# Reading a nanobody interface through its mutations

The target is a fumarylacetoacetate hydrolase family protein from Bacteroidota.

Target sequence: MKIICLGQNYPHGEAAAPPQPVIFLKPDSCILHGGNPFFLPEFSQRITLEAELAVRICRLGKYIDPRFAHKYYDAFTLGIDFTAQDLYDRLAAEGQPVDIAKGFDGAAAIGRWIDKGAFEDPGRICFGLSDGEKDVMRGEAGQMRFSIDQAIGIVSRYYTLKTGDILLTGAPAAALTVKGGERFTGWIDREEVLRLKIK

Starting nanobody, numbered sequentially rather than by an antibody scheme: EVQLVESGGGLVQAGESLRLSCAASGSDFEFEVMGWYRQPPGKQREGVAAISLDGVPYYAESVKGRFAISKANAKNTVYLQMNSLRPEDTAVYYCKVYYGLVSYWGQGTQVTVSS

Structure prediction before any mutation:
């Protein structure tokens, strides 16, 4: 299975965005297995994270018409998109692929899946990340530049979607730099779906 | 829309200096990398220098020791100090900024170095 990620899928003030969402992959080896802490890797001095609505693919398909995209996913959760940001910045400055900076082991945390039937309108789903005192990241799916259905149409032109694939739908909030000892709780609507410890 | 405004280009003699500047506006995010590319007459665009958000500079081999890239505090502004200019540095110089896997480019400014 694979993790298909969208970049620049939320508006950022008055800034222009590309005409299509940015698409990149994280391998399934990125997935931080349940309950395990995220260990700060030795190759990076600055790790950032972004909280994103995650969508579970439940059907094989390619060249999916957005009008039928709803048939290809069955659940939502919160996903965390980690980046080794100093490595990312160096690779980008050198004109090199940035894949390793987003695709290293543990670079994705995936919460508990909630059946899509629990939601009346995917476009009204709110999600966020809390540090125990306040929300440090918040988003609303209705603010996406490309809806889940539109995104499935776009990404399925390039990749065959398979059961178990995960779509990370983009980050509405600025990336947060993390440090050892931090703890976060992730939520969608009224449900806690993720606990994350940074070590 | 991200807007990039370059300035500081012009005509100079070999051995002289110029300072290019580029101000990025139209966004509320900080660019991960800012830098300069150049297109010499009849040649393809090539990288010159870049600087990361943390202030780490990167240079093409042909300009190391002669050019210095820096960024302004508290602004999306990047500078290129070009010393000991040579006729082969003649080119249109483009500002480039990078955020979220996307590059944004300026319109370019002409630098001409005469013998």
């Amino acid at each position: 299975m694979k993790i298909i990620c969208l970049g620049q899928n939320y508006p950022h003030g008055e800034a222009a965005a590309p005409p299509q969402p940015v698409i990149f992959l994280k391998p399934d080896s990125c997935i931080l297995h349940g309950g395990n802490p995220f260990f700060l890797p030795e190759f990076s001095q600055r790790i950032t994270l972004e909280a994103e609505l995650a969508v579970r693919i439940c059907r094989l398909g390619k060249y999916i018409d957005p009008r039928f995209a709803h048939k290809y996913y069955d659940a939502f959760t919160l996903g965390i998109d980690f980046t080794a940001q100093d490595l990312y910045d160096r690779l980008a400055a050198e004109g090199q692929p940035v894949d390793i900076a987003k695709g290293f082991d543990g670079a994705a945390a995936i919460g508990r899946w909630i059946d899509k039937g629990a939601f009346e309108d995917p476009g009204r789903i709110c999600f966020g990340l809390s540090d125990g005192e306040k929300d440090v990241m918040r988003g609303e799916a209705g603010q996406m530049r490309f809806s889940i259905d539109q995104a499935i149409g776009i990404v399925s032109r390039y990749y065959t979607l398979k059961t178990g694939d995960i779509l990370l739908t983009g980050a509405p909030a600025a990336a947060l730099t993390v440090k050892g000892g931090e703890r976060f709780t992730g939520w969608i609507d009224r449900e806690e779906v993720l606990r994350l410890k940074i070590k | 829309e991200v807007q990039l405004v370059e300035s500081g280009g012009g005509l100079v003699q070999a051995g002289e200096s110029l300072r290019l500047s580029c101000a990025a506006s139209g966004s509320d995010f900080e660019f991960e990398v800012m830098g300069w590319y150049r297109q010499p007459p009849g040649k393809q665009r090539e990288g010159v220098a870049a600087i990361s958000l943390d202030g780490v500079p990167y240079y093409a081999e042909s300009v190391k020791g002669r050019f210095a890239i820096s960024k302004a505090n508290a602004k999306n502004t990047v500078y290129l100090q070009m010393n000991s200019l040579r006729p082969e540095d003649t080119a249109v110089y483009y500002c480039k900024v990078y955020y979220g896997l996307v590059s944004y480019w300026g319109q370019g400014t002409q630098v001409t170095v005469s013998s």

All structures and effects on binding described here come from a prediction model, not from laboratory measurements.

## 1. S27F

Q: What happens when S27F puts an aromatic ring in place of a small serine in the binder's CDR1?

A: Predicted binding is reduced. S27 only grazes A15 in a target loop, and with phenylalanine the model cannot place the nanobody reliably. The ring may be too bulky here, though there are no trustworthy new contacts to show it. The starting design remains the running best.

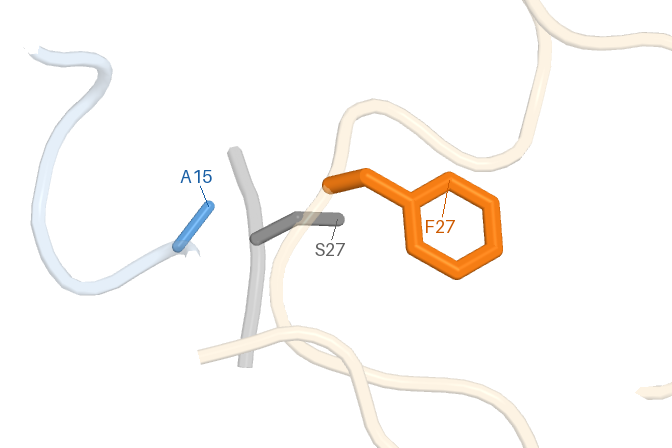
S27F near target A15, laid onto the earlier design's pose, with the old side chain gray, the new one orange and target residues blue. The close-ups each come from a single predicted structure, whose polar contacts are dashed; the description keeps to bonds found in a majority of the models.

## 2. D54V

Q: How does the starting design respond to D54V, which removes a negative charge from CDR2?

A: The mutation is predicted to be harmful. Binder D54 lies against target R46 and forms a salt bridge with it, but also sits near the like charge of target D89. Valine gives up both the attraction and the repulsion. The resulting pose is uncertain, so the cause is unclear, and the mutation is set aside.

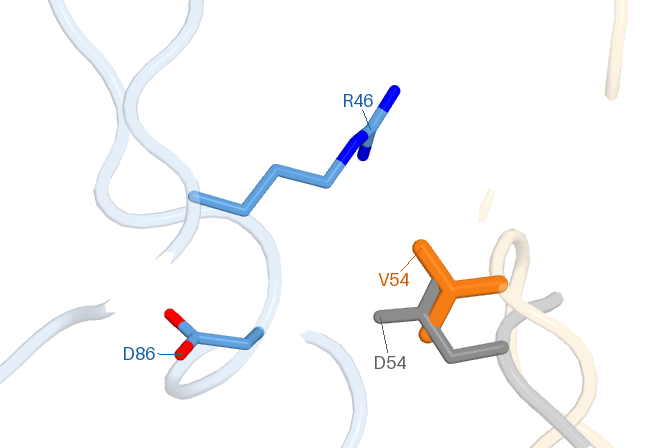
D54V with target R46 and D86.

## 3. Y99V

Q: What does Y99V, a change from aromatic to small and branched, do in CDR3?

A: By the model, this variant is less likely to bind. Binder Y99 hydrogen-bonds to target Q8 through its backbone, which valine could in principle do too, yet no dependable pose emerges. The contacts do not explain the loss; perhaps the tyrosine helps shape the loop. Y99 stays.

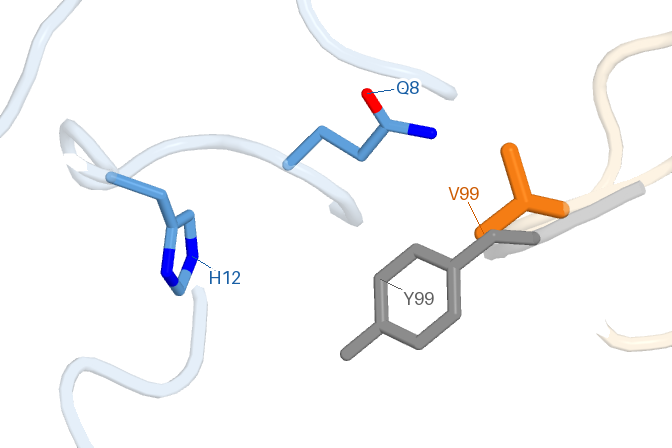
Y99V with target Q8 and H12.

## 4. L101D

Q: What follows when L101D brings a negative charge into CDR3?

A: Predicted affinity falls. Binder L101 rests on target V22, F24 and Y88, and its backbone hydrogen-bonds to Y88. With aspartate, the model settles on no convincing arrangement. A charged group probably pays too much to shed its water against this greasy patch. The running best is still the starting design.

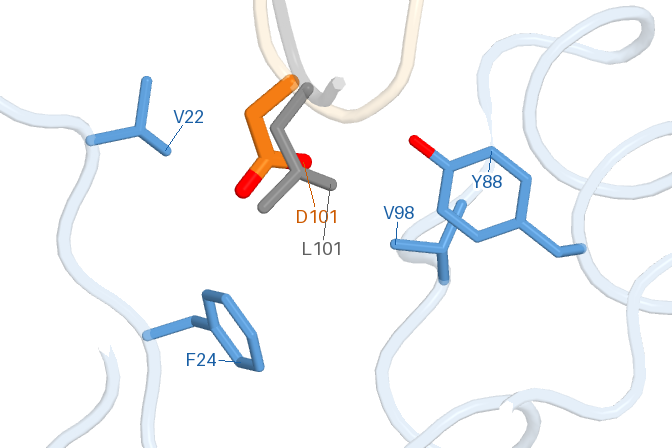
L101D, laid onto the earlier design's pose, with target V22, F24, Y88 and V98.

## 5. F29V

Q: What is the effect of F29V, which shrinks a hydrophobic side chain in CDR1?

A: It is predicted to strengthen binding. Binder F29 touches H12 and A15 in a target loop, while valine keeps only H12. Losing a contact does not explain a gain, though a smaller residue may let the loops settle together more easily. F29V is carried forward into the running best.

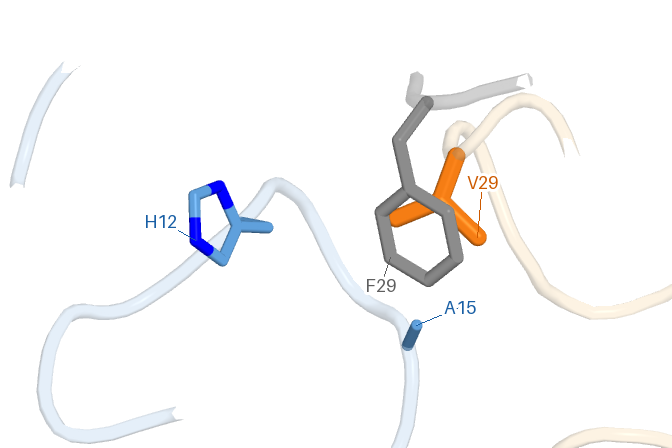
F29V with target H12 and A15.

## 6. G100Y

Q: How does the design fare when G100Y gives a CDR3 glycine a large side chain?

A: Predicted binding is improved. Binder G100 offers only a backbone hydrogen bond to target Q8. Tyrosine packs against target G7, Q8, F24, E50 and K102 and hydrogen-bonds to E50 and D81, while its backbone now bonds to Y88.

The ring appears to fill a pocket that glycine leaves empty, delivering a hydroxyl to acidic residues on the target's strands. The running best now carries F29V/G100Y.

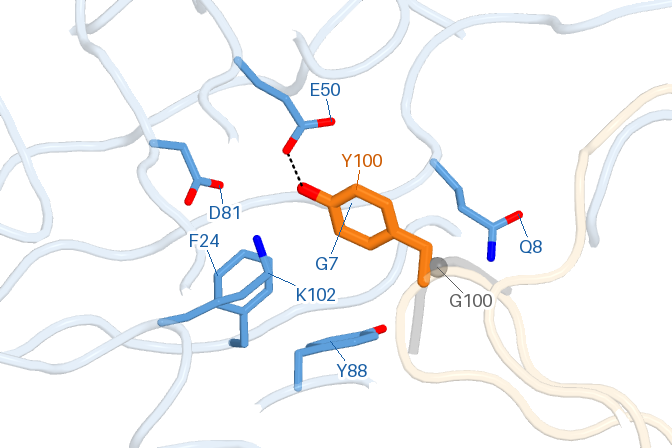
G100Y with target G7, Q8, F24, E50, D81, Y88 and K102.

## 7. Y98W

Q: What comes of enlarging another CDR3 residue with Y98W?

A: Predicted affinity falls sharply. Binder Y98 lies against Y88 and A92 on a target helix, and tryptophan retains only A92. Binder Y100 also loses its contact with target K102. The wider ring seems to fit poorly and disturb the neighbouring part of the loop, so Y98 is kept.

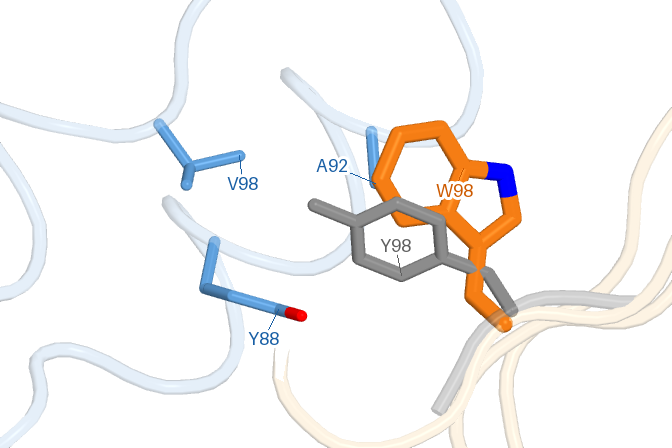
Y98W with target Y88, A92 and V98.

## 8. V33H

Q: What does the model make of V33H, which puts a polar ring into CDR1?

A: The variant is predicted to be much less likely to bind. Binder V33 nestles against D89 and A93 on the same target helix, and histidine leaves the docking unresolved. A plausible reading is that this close approach has room only for a compact side chain. The running best does not change.

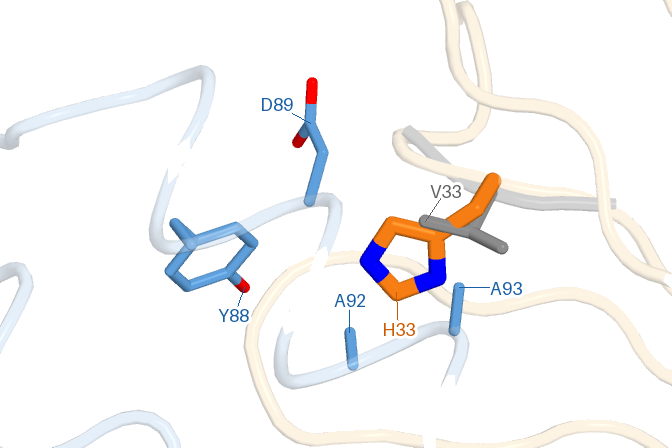
V33H, laid onto the earlier design's pose, with target Y88, D89, A92 and A93.

## 9. Y100F

Q: What happens when Y100F removes just the hydroxyl from the binder's CDR3 tyrosine?

A: This is predicted to weaken binding. Phenylalanine still packs against target G7, Q8, F24 and K102, but it loses all contact with E50 and the hydrogen bond to D81. Its backbone bonds to Q8 instead of Y88. Since the ring itself is preserved, the comparison suggests that the hydroxyl's bonds to the acids matter. Y100 is retained.

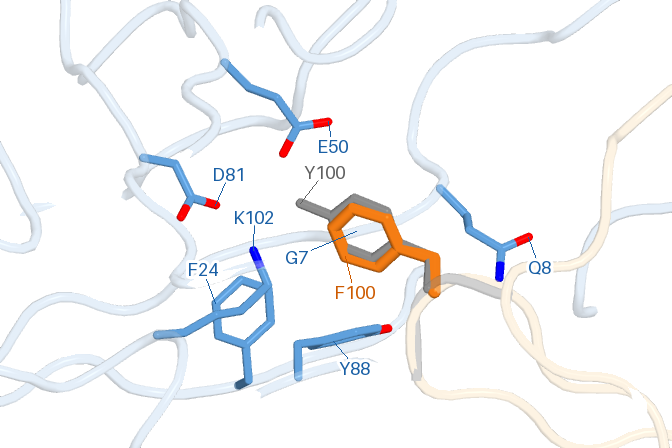
Y100F with target G7, Q8, F24, E50, D81, Y88 and K102.

## 10. D54V

Q: What does D54V do in CDR2 now that the binder carries F29V/G100Y?

A: Here it is predicted to be helpful. Binder D54 again has a salt bridge to target R46 and an unfavourable neighbour in target D89. Valine packs against R46, whose long side chain offers nonpolar surface, and brings no charge near D89.

The same mutation lowered predicted binding in variant 2, so its effect depends on the rest of the binder. Possibly Y100 now anchors the complex well enough that the salt bridge is dispensable and relief of the repulsion counts for more. D54V joins the running best.

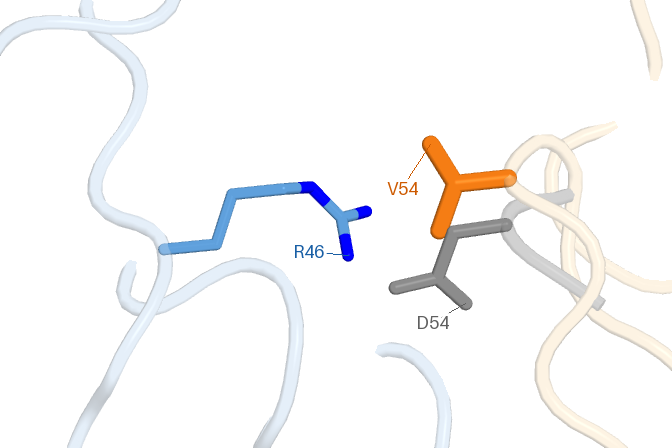
D54V with target R46.

## 11. Y100R

Q: How does Y100R, which places a positive charge in CDR3, compare with the running best?

A: Predicted binding is reduced. Arginine forms a salt bridge with target E50, touches Q8 and H12, and hydrogen-bonds to H12 and the backbone of A171 and A173. However, it gives up tyrosine's packing on G7, F24, E50 and K102, along with the bond to D81. Elsewhere, binder E1 gains contact with target A16, while binder Y99 stops packing on Q8.

Complementary charge apparently cannot make up for a ring that fills the pocket. Tyrosine stays.

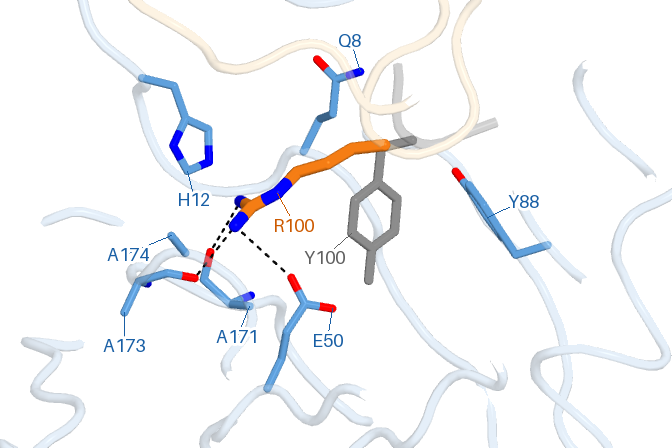
Y100R with target Q8, H12, E50, Y88, A171, A173 and A174.

## 12. S52N/L101M

Q: What results from S52N/L101M, which pairs an amide in CDR2 with a flexible hydrophobic residue in CDR3?

A: Predicted affinity rises. Binder S52 simply touches target D89, whereas asparagine also hydrogen-bonds to it. Binder Y58 gains contact with D89 as well.

Like leucine, binder M101 rests on target V22 and F24 and keeps the backbone bond to Y88. Its side chain trades packing on Y88 for V98 and K102. Both changes make chemical sense, but neither is tested alone, so the credit cannot be divided. Both enter the running best.

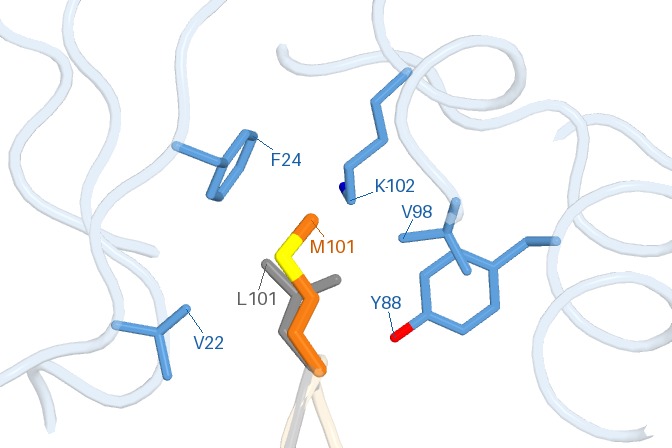
L101M with target V22, F24, Y88, V98 and K102.

## 13. E32F

Q: What is the result of E32F, an exchange of an acid for an aromatic ring in CDR1?

A: The mutation is predicted to be very harmful. Binder E32 both packs against target Y88 and hydrogen-bonds to it. Phenylalanine cannot make that side-chain bond, and the model no longer finds a credible binding position. The lost bond, the added bulk or both may be responsible. E32 remains.

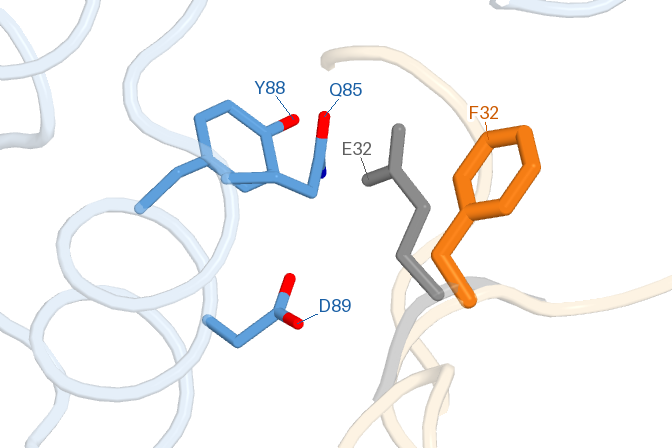
E32F, laid onto the earlier design's pose, with target Q85, Y88 and D89.

## 14. Y100N

Q: What happens when Y100N puts a short polar side chain in CDR3?

A: By the model, binding becomes far less likely. Asparagine touches only target G7 and Q8, losing tyrosine's packing on F24, E50 and K102 and its bonds to E50 and D81. It can donate hydrogen bonds, but seems too short to reach the acids or fill the pocket. The running best keeps Y100.

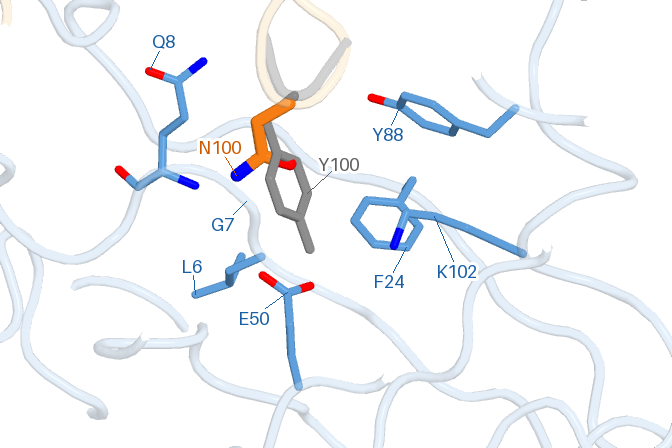
Y100N with target L6, G7, Q8, F24, E50, Y88 and K102.

## 15. Y100W

Q: How does a larger ring at the same binder position, Y100W, perform?

A: It is predicted to weaken binding. Tryptophan keeps tyrosine's packing partners, adds target L6 and still hydrogen-bonds to E50, but the bond to D81 is gone. Extra surface does not appear to compensate for a poorer polar match. The mutation is not kept.

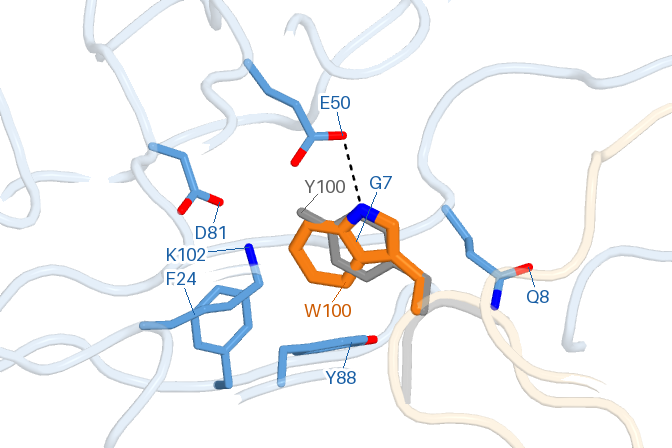
Y100W with target G7, Q8, F24, E50, D81, Y88 and K102.

## What this target wants from a binder

The best design overall is variant 12, carrying F29V/S52N/D54V/G100Y/L101M. Its predicted binding is greatly improved over the start, and the model is confident of its interface.

Final sequence: EVQLVESGGGLVQAGESLRLSCAASGSDVEFEVMGWYRQPPGKQREGVAAINLVGVPYYAESVKGRFAISKANAKNTVYLQMNSLRPEDTAVYYCKVYYYMVSYWGQGTQVTVSS

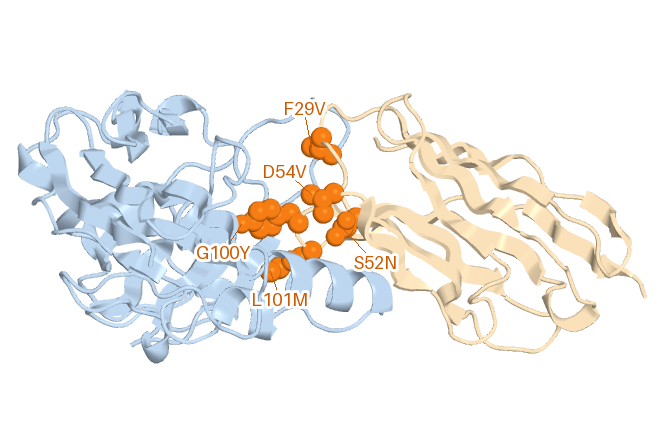
The whole final complex, with the target pale blue, the binder pale orange and side chains that differ from the start as orange spheres.

In CDR3, the predictions favor tyrosine at binder position 100, with its ring against target G7, Q8 and F24 and its hydroxyl reaching E50 and D81. Every alternative tried there does worse. Position 101 suits a hydrophobic residue, leucine or methionine, on target V22 and F24. Tyrosines are preferred at 98, against target Y88 and A92, and at 99, beside Q8.

Along the target helix, the predictions favor binder E32 bonding to Y88 and a compact V33 against D89 and A93. In the final model, binder A50 and Y58 also pack on this helix, N52 bonds to D89, and framework Y37 bonds to the backbone of A93. Valine suits position 29, next to target H12. It also suits 54, next to R46, though that gain appears only with F29V/G100Y in place.

The predictions argue against the bulkier rings tried at binder positions 27, 32, 33 and 98, valine at 99 and a negative charge at 101. At position 100, they discourage giving up either the ring or the hydroxyl.